# Mutating a minibinder against ribosomal protein eL27

The target is large ribosomal subunit protein eL27.

Target sequence: MGKFMKPGKVVLVLAGRYAGRKGVIVKNIDDGTSDRPYSHALVAGIDRYPRKVTARMGKKKVAKRSKIKSFVKVYNYNHLMPTRYSVDIPLDKTVVNKDVFRDPALKRKARREAKVKFEERYKTGKNKWFFQKLRL

Starting binder sequence: MRLRVIFRKKGMVLRFMKFPDGSAIATVEYKGEVLSRRLSSYSDMYRFFEELEEKLFPENSEVLERLKEVIVLAMISKKDKLEIEVDGDED

All structures and mutation effects described here are computed predictions, not measurements.

## Trial 1: L73->P

Binder L73, in helix 2, rests against target L134, R135 and L136. What does proline do here?

Prediction: Predicted binding is reduced, and the starting design remains the baseline. P73 reaches only target L134, although binder Y42 gains target A15. Proline probably covers less surface and strains the helix.

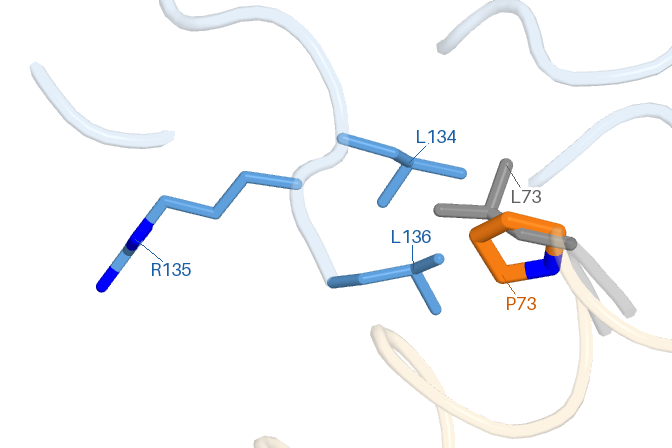
L73->P beside target L134, R135 and L136, with the old side chain gray, the new one orange and target residues blue. These views use one predicted model apiece and draw its polar contacts as dashes; some don't hold up in repeat predictions, and the text doesn't count them.

## Trial 2: R66->N + E69->R

In binder helix 2, R66 hydrogen-bonds to the target's R135 backbone, while E69 hydrogen-bonds to target W129 and touches L134. How do asparagine and a reversed charge fare?

Prediction: Predicted affinity is much lower, and the binder cannot be placed reliably. Lost hydrogen bonds may contribute, but the mutations' effects cannot be separated. Neither is kept.

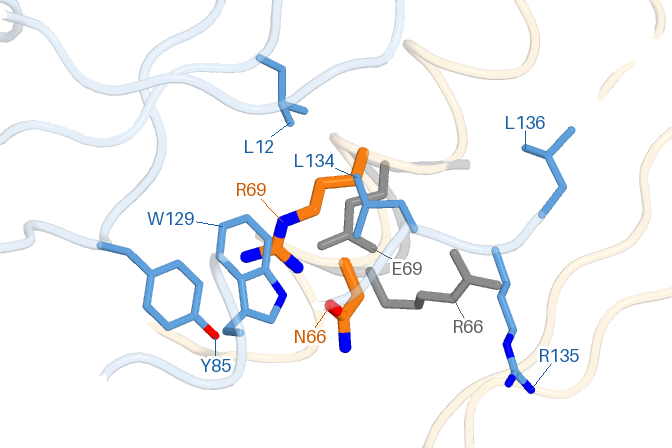
R66->N + E69->R near target W129, L134 and R135.

## Trial 3: R66->Y + I76->T

Binder R66 bonds to the target's R135 backbone, and I76, further along helix 2, meets target L14 and A19. What follows from tyrosine and threonine?

Prediction: Predicted binding is improved, making this the baseline. Y66 lies against target W129 and hydrogen-bonds to Q132, while T76 keeps isoleucine's partners. Among other shifts, binder E65 gains a hydrogen bond to the target's R84 backbone, and E69 loses its bond to target W129. Aromatic packing may help, though neither mutation is tested alone.

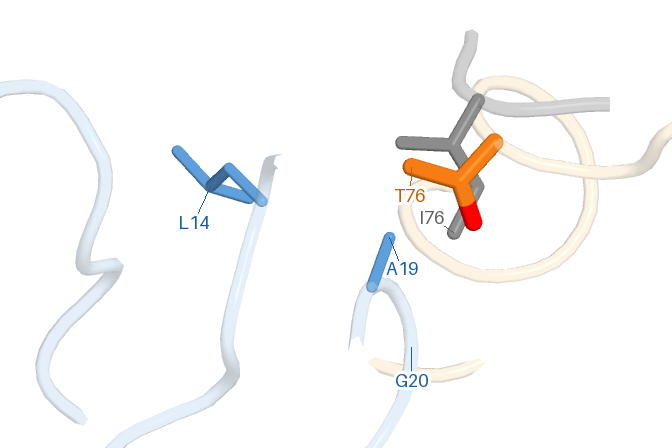
I76->T with target L14, A19 and G20.

## Trial 4: L64->P + K68->T

In binder helix 2, L64 has no lasting target contact, and K68 only grazes target L12 and P82. Does replacing them matter?

Prediction: The predicted effect is strongly negative, with no dependable binding arrangement, so the baseline stays. Proline and threonine both suit helices poorly and may destabilize this one.

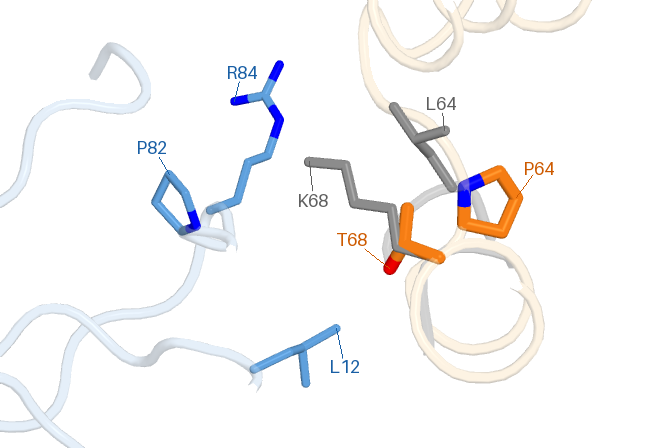
L64->P + K68->T near target L12, P82 and R84.

## Trial 5: Y42->R + E65->M

Binder Y42, in helix 1, touches target L14 and H79 and hydrogen-bonds to the L14 backbone. Binder E65, in helix 2, lies along target T83, R84 and Y85, bonding to the R84 backbone. What do arginine and methionine change?

Prediction: The pair is expected to reduce affinity sharply and is dropped. The binder's placement becomes uncertain. Removing a negative charge near target R84 could be costly, but R42 may also contribute.

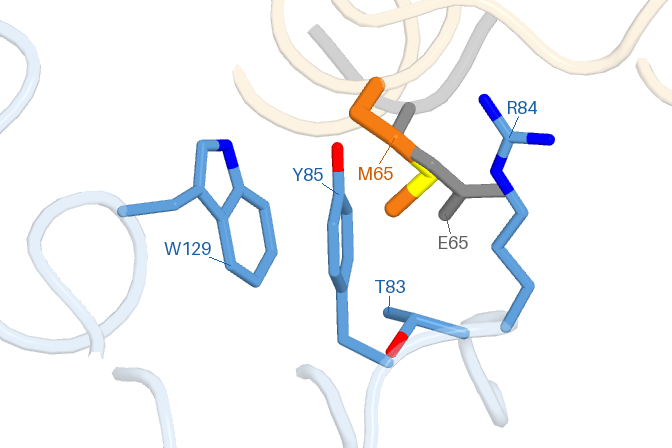
E65->M with target T83, R84, Y85 and W129.

## Trial 6: E69->T + T76->S

Binder E69 forms a salt bridge with target K22 and touches L12, W129 and L134. Binder T76 meets target L14 and A19. What happens when both side chains shrink?

Prediction: Predicted binding is greatly reduced, and no trustworthy complex emerges. Threonine cannot form the salt bridge, a plausible cause, though S76 is not ruled out. Both mutations are discarded.

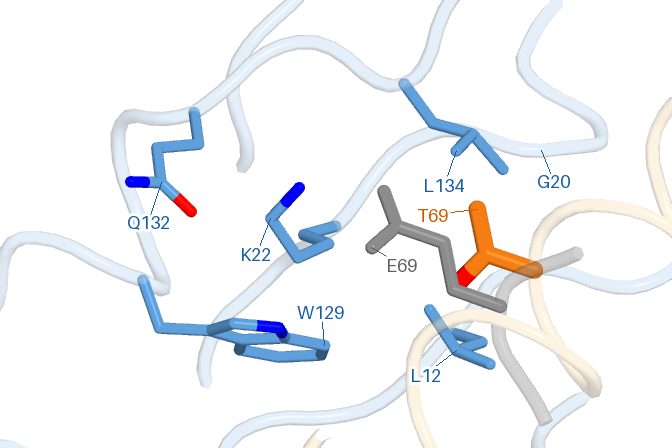
E69->T among target L12, K22, W129 and L134.

## Trial 7: Y42->N

Binder Y42 contacts target H79 and L14, bonding to the latter's backbone. How does a small amide compare with the ring?

Prediction: Predicted affinity is higher, and N42 joins the baseline. It still touches target L14 but hydrogen-bonds to the target's N78 backbone, as binder Y46 now also does. The shorter side chain may let helix 1 settle better against this target loop.

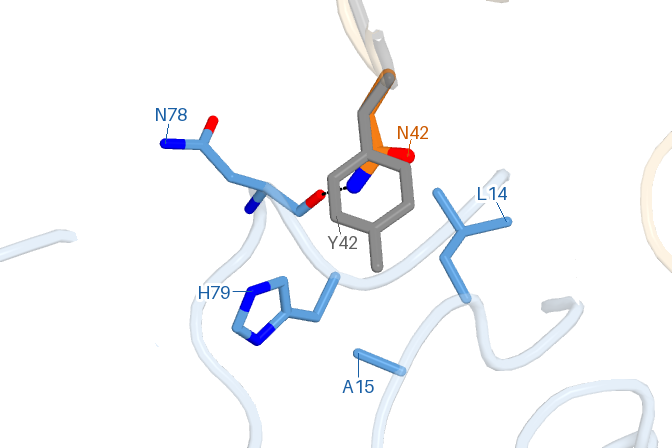
Y42->N beside target L14, N78 and H79.

## Trial 8: E69->R

Binder E69 pairs with target K22 and sits against W129 and L134. What does reversing its charge do on its own?

Prediction: Predicted affinity is far lower, with no credible docking, so E69 stays. Arginine probably replaces attraction to target K22 with repulsion, and its bulk may crowd the site.

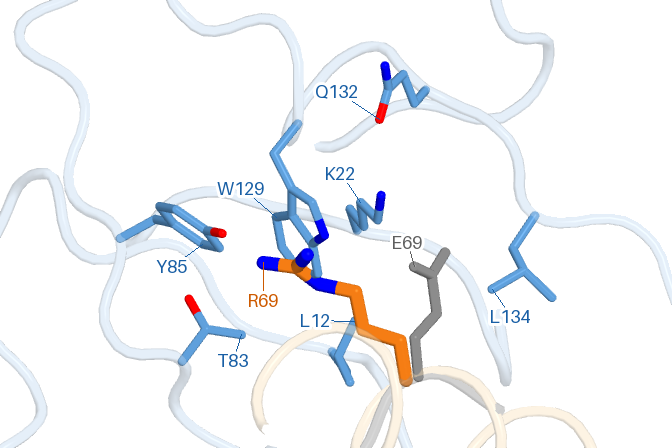
E69->R laid onto the baseline's pose, near target K22, W129 and L134.

## Trial 9: Y46->F + F49->V

In binder helix 1, Y46 touches target L14 and M81 and hydrogen-bonds to the backbone of target Y77, N78 and L80. Binder F49 also meets M81. What comes of removing a hydroxyl at 46 and a ring at 49?

Prediction: The pair is expected to enhance affinity and becomes the baseline. F46 nestles among target M1, L14, N78, L80 and M81, while V49 retains M81. Binder F7 gains target L134, E65 gains target W129, and E69 bonds to the target's L134 backbone. A better nonpolar fit may outweigh the lost hydrogen bonds, though each mutation's share is unknown.

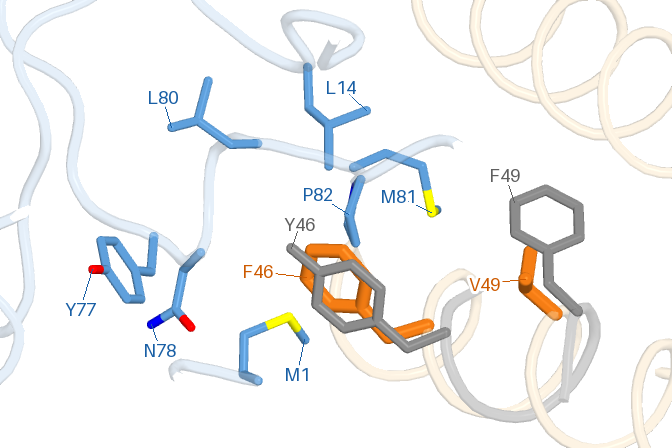
Y46->F + F49->V with target M1, L14, N78, L80 and M81.

## Trial 10: E65->N + D80->E

Binder E65 contacts target T83, R84, Y85 and W129, while D80, in a binder loop, has no consistent partner. How do a shorter amide at 65 and a longer acid at 80 perform?

Prediction: The predicted effect is large and negative, and neither is retained. N65 loses target T83 but keeps the rest, including the R84 backbone bond, and binder E69 and V72 even gain contacts. These shifts hardly explain the drop; lost charge near target R84 might.

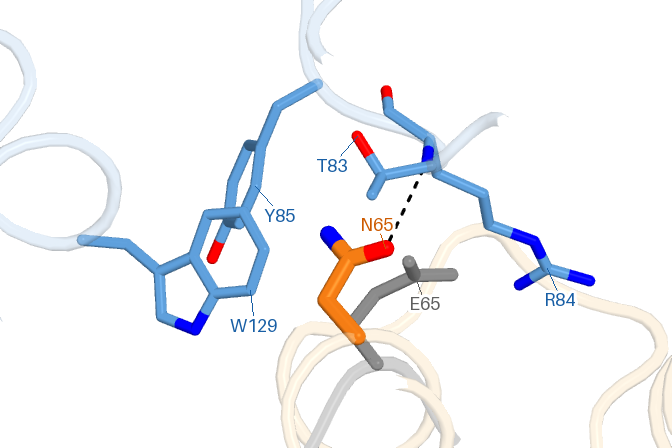
E65->N beside target T83, R84, Y85 and W129.

## Trial 11: V49->F + V70->D

Binder V49 touches target M81, and V70, in helix 2, touches target L134 and L136. What if phenylalanine returns at 49 while 70 becomes aspartate?

Prediction: Predicted binding is severely reduced, leaving the binder's position unresolved, and the baseline holds. Earlier baselines accommodated F49, so a charge against the target's leucines is the likelier cause, though it is not isolated.

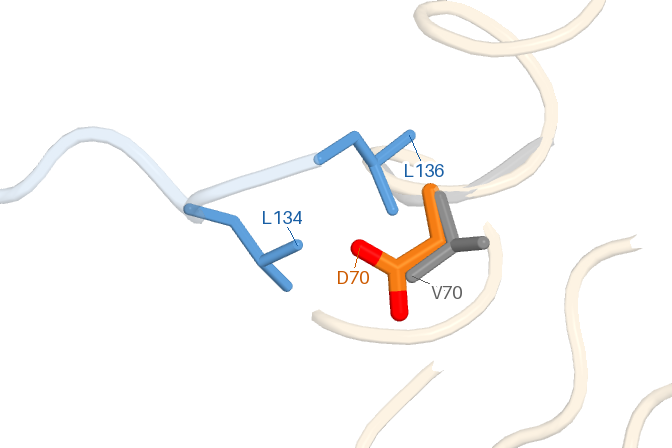
V70->D laid onto the baseline's pose, beside target L134 and L136.

## Trial 12: K68->I

Binder K68 now hydrogen-bonds to the target's P82 backbone. What does nonpolar isoleucine do in its place?

Prediction: Predicted binding is essentially unchanged, and K68 stays. I68 touches target M81, and binder E53 gains a salt bridge with target K3, while binder F7 and F46 lose target L134 and M1, respectively. Gains and losses may cancel.

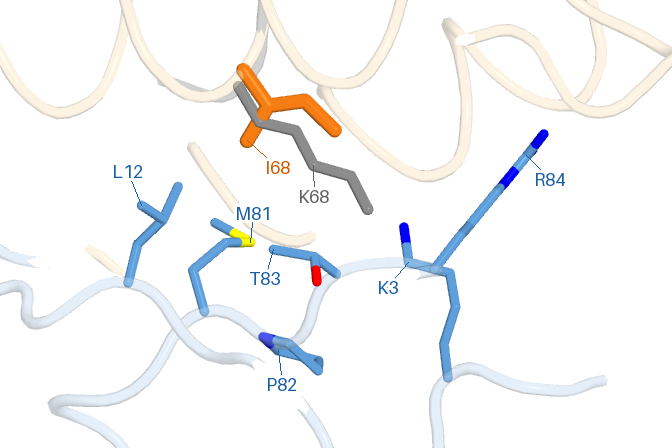
K68->I near target K3, M81 and P82.

## Trial 13: P20->E + M45->I

Binder P20, in a loop, makes no persistent target contact, while M45, in helix 1, leans on target L14. What is the effect of glutamate and isoleucine?

Prediction: Predicted affinity is about the same, and neither is adopted. E20 finds no regular partner, I45 just brushes target M81, and binder K68 also reaches M81. The methionine's contact with target L14 appears dispensable.

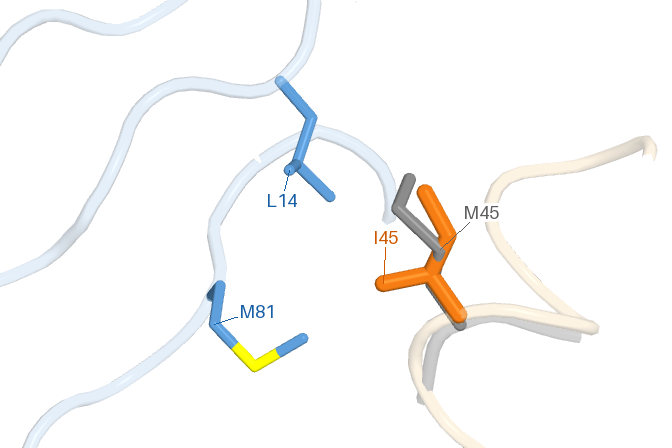
M45->I with target L14 and M81.

## Trial 14: K79->R + I84->M

Binder loop residue K79 hydrogen-bonds to the backbone of target L136, which I84, in binder strand 5, only skims. Do these conservative mutations make a difference?

Prediction: The predicted effect is roughly neutral, so the baseline stands. R79 loses the bond and scarcely reaches target L136, while M84 makes fuller contact with it, perhaps compensating.

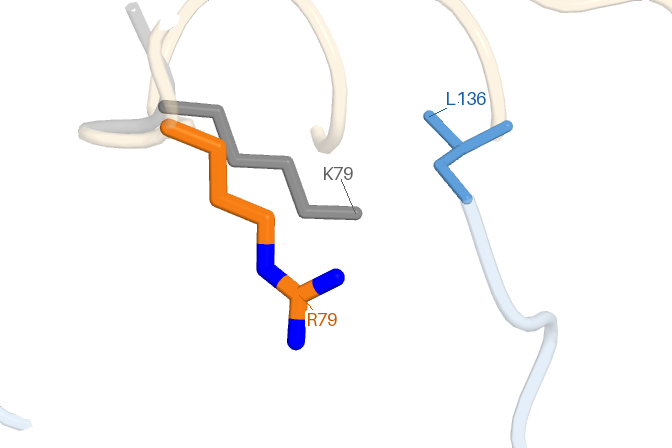
K79->R beside target L136.

## Trial 15: N60->W + K79->F

Binder N60 touches target R84 and hydrogen-bonds to it through its own backbone, while binder K79 bonds to target L136. How do aromatic rings fare at these loop positions?

Prediction: Predicted affinity falls steeply, and both are rejected. Neither ring maintains target contact, and binder F7 loses target L134. Lost polar anchoring is a likely reason, with either mutation possibly responsible.

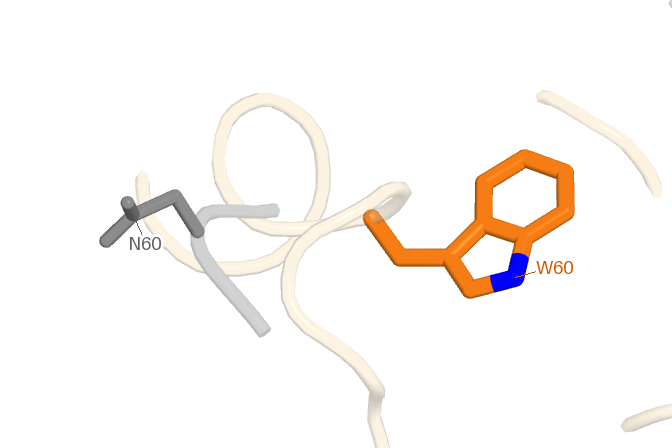
N60->W with the old binder laid onto the new pose and no target residue close enough to draw.

## Trial 16: E65->L + T76->E

Binder E65 spans target T83, R84, Y85 and W129, and binder T76 touches target A19. What if helix 2 carries its negative charge at 76 instead of 65?

Prediction: This is expected to reduce affinity greatly, and the baseline is retained. No reliable bound structure results. Leucine removes the charge near target R84, and glutamate may fit poorly against nonpolar A19; either could account for the loss.

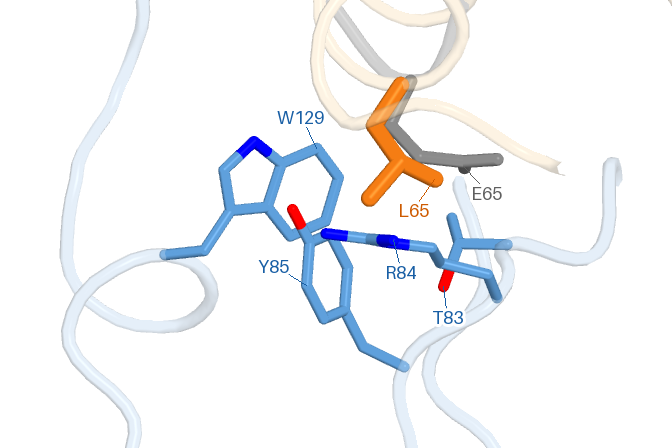
E65->L laid onto the baseline's pose, near target T83, R84, Y85 and W129.

## The final design and what the target wants

The best design carries Y42->N + Y46->F + F49->V + R66->Y + I76->T. Its predicted binding is much improved over the start, and its interface is modelled with confidence.

Final binder sequence: MRLRVIFRKKGMVLRFMKFPDGSAIATVEYKGEVLSRRLSSNSDMFRFVEELEEKLFPENSEVLEYLKEVIVLAMTSKKDKLEIEVDGDED

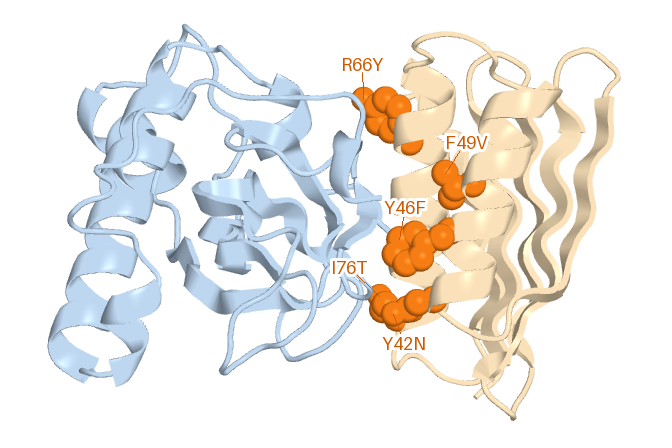
The final complex, with the target pale blue, the binder pale orange and side chains that differ from the start as orange spheres.

On binder helix 2, the predictions favor glutamate at 69, paired with target K22, and probably at 65, beside target R84, although E65 is never mutated alone. They also favor nonpolar V70 and L73 against target L134 and L136, and the combination of aromatic Y66 on target W129 with compact T76 at target A19.

On binder helix 1, they favor small, polar N42 bonding to the target's N78 backbone, with hydrophobic F46 and V49 together around target M81. Binder loop residues N60 and K79 supply hydrogen bonds, while positions 45 and 68 appear more tolerant.

The predictions argue against a positive charge at binder position 69 and against proline in helix 2. With less certainty, because the mutations come in pairs, they also disfavor neutralizing E65 or E69, placing acids at 70 or 76, and putting aromatic rings at 60 and 79.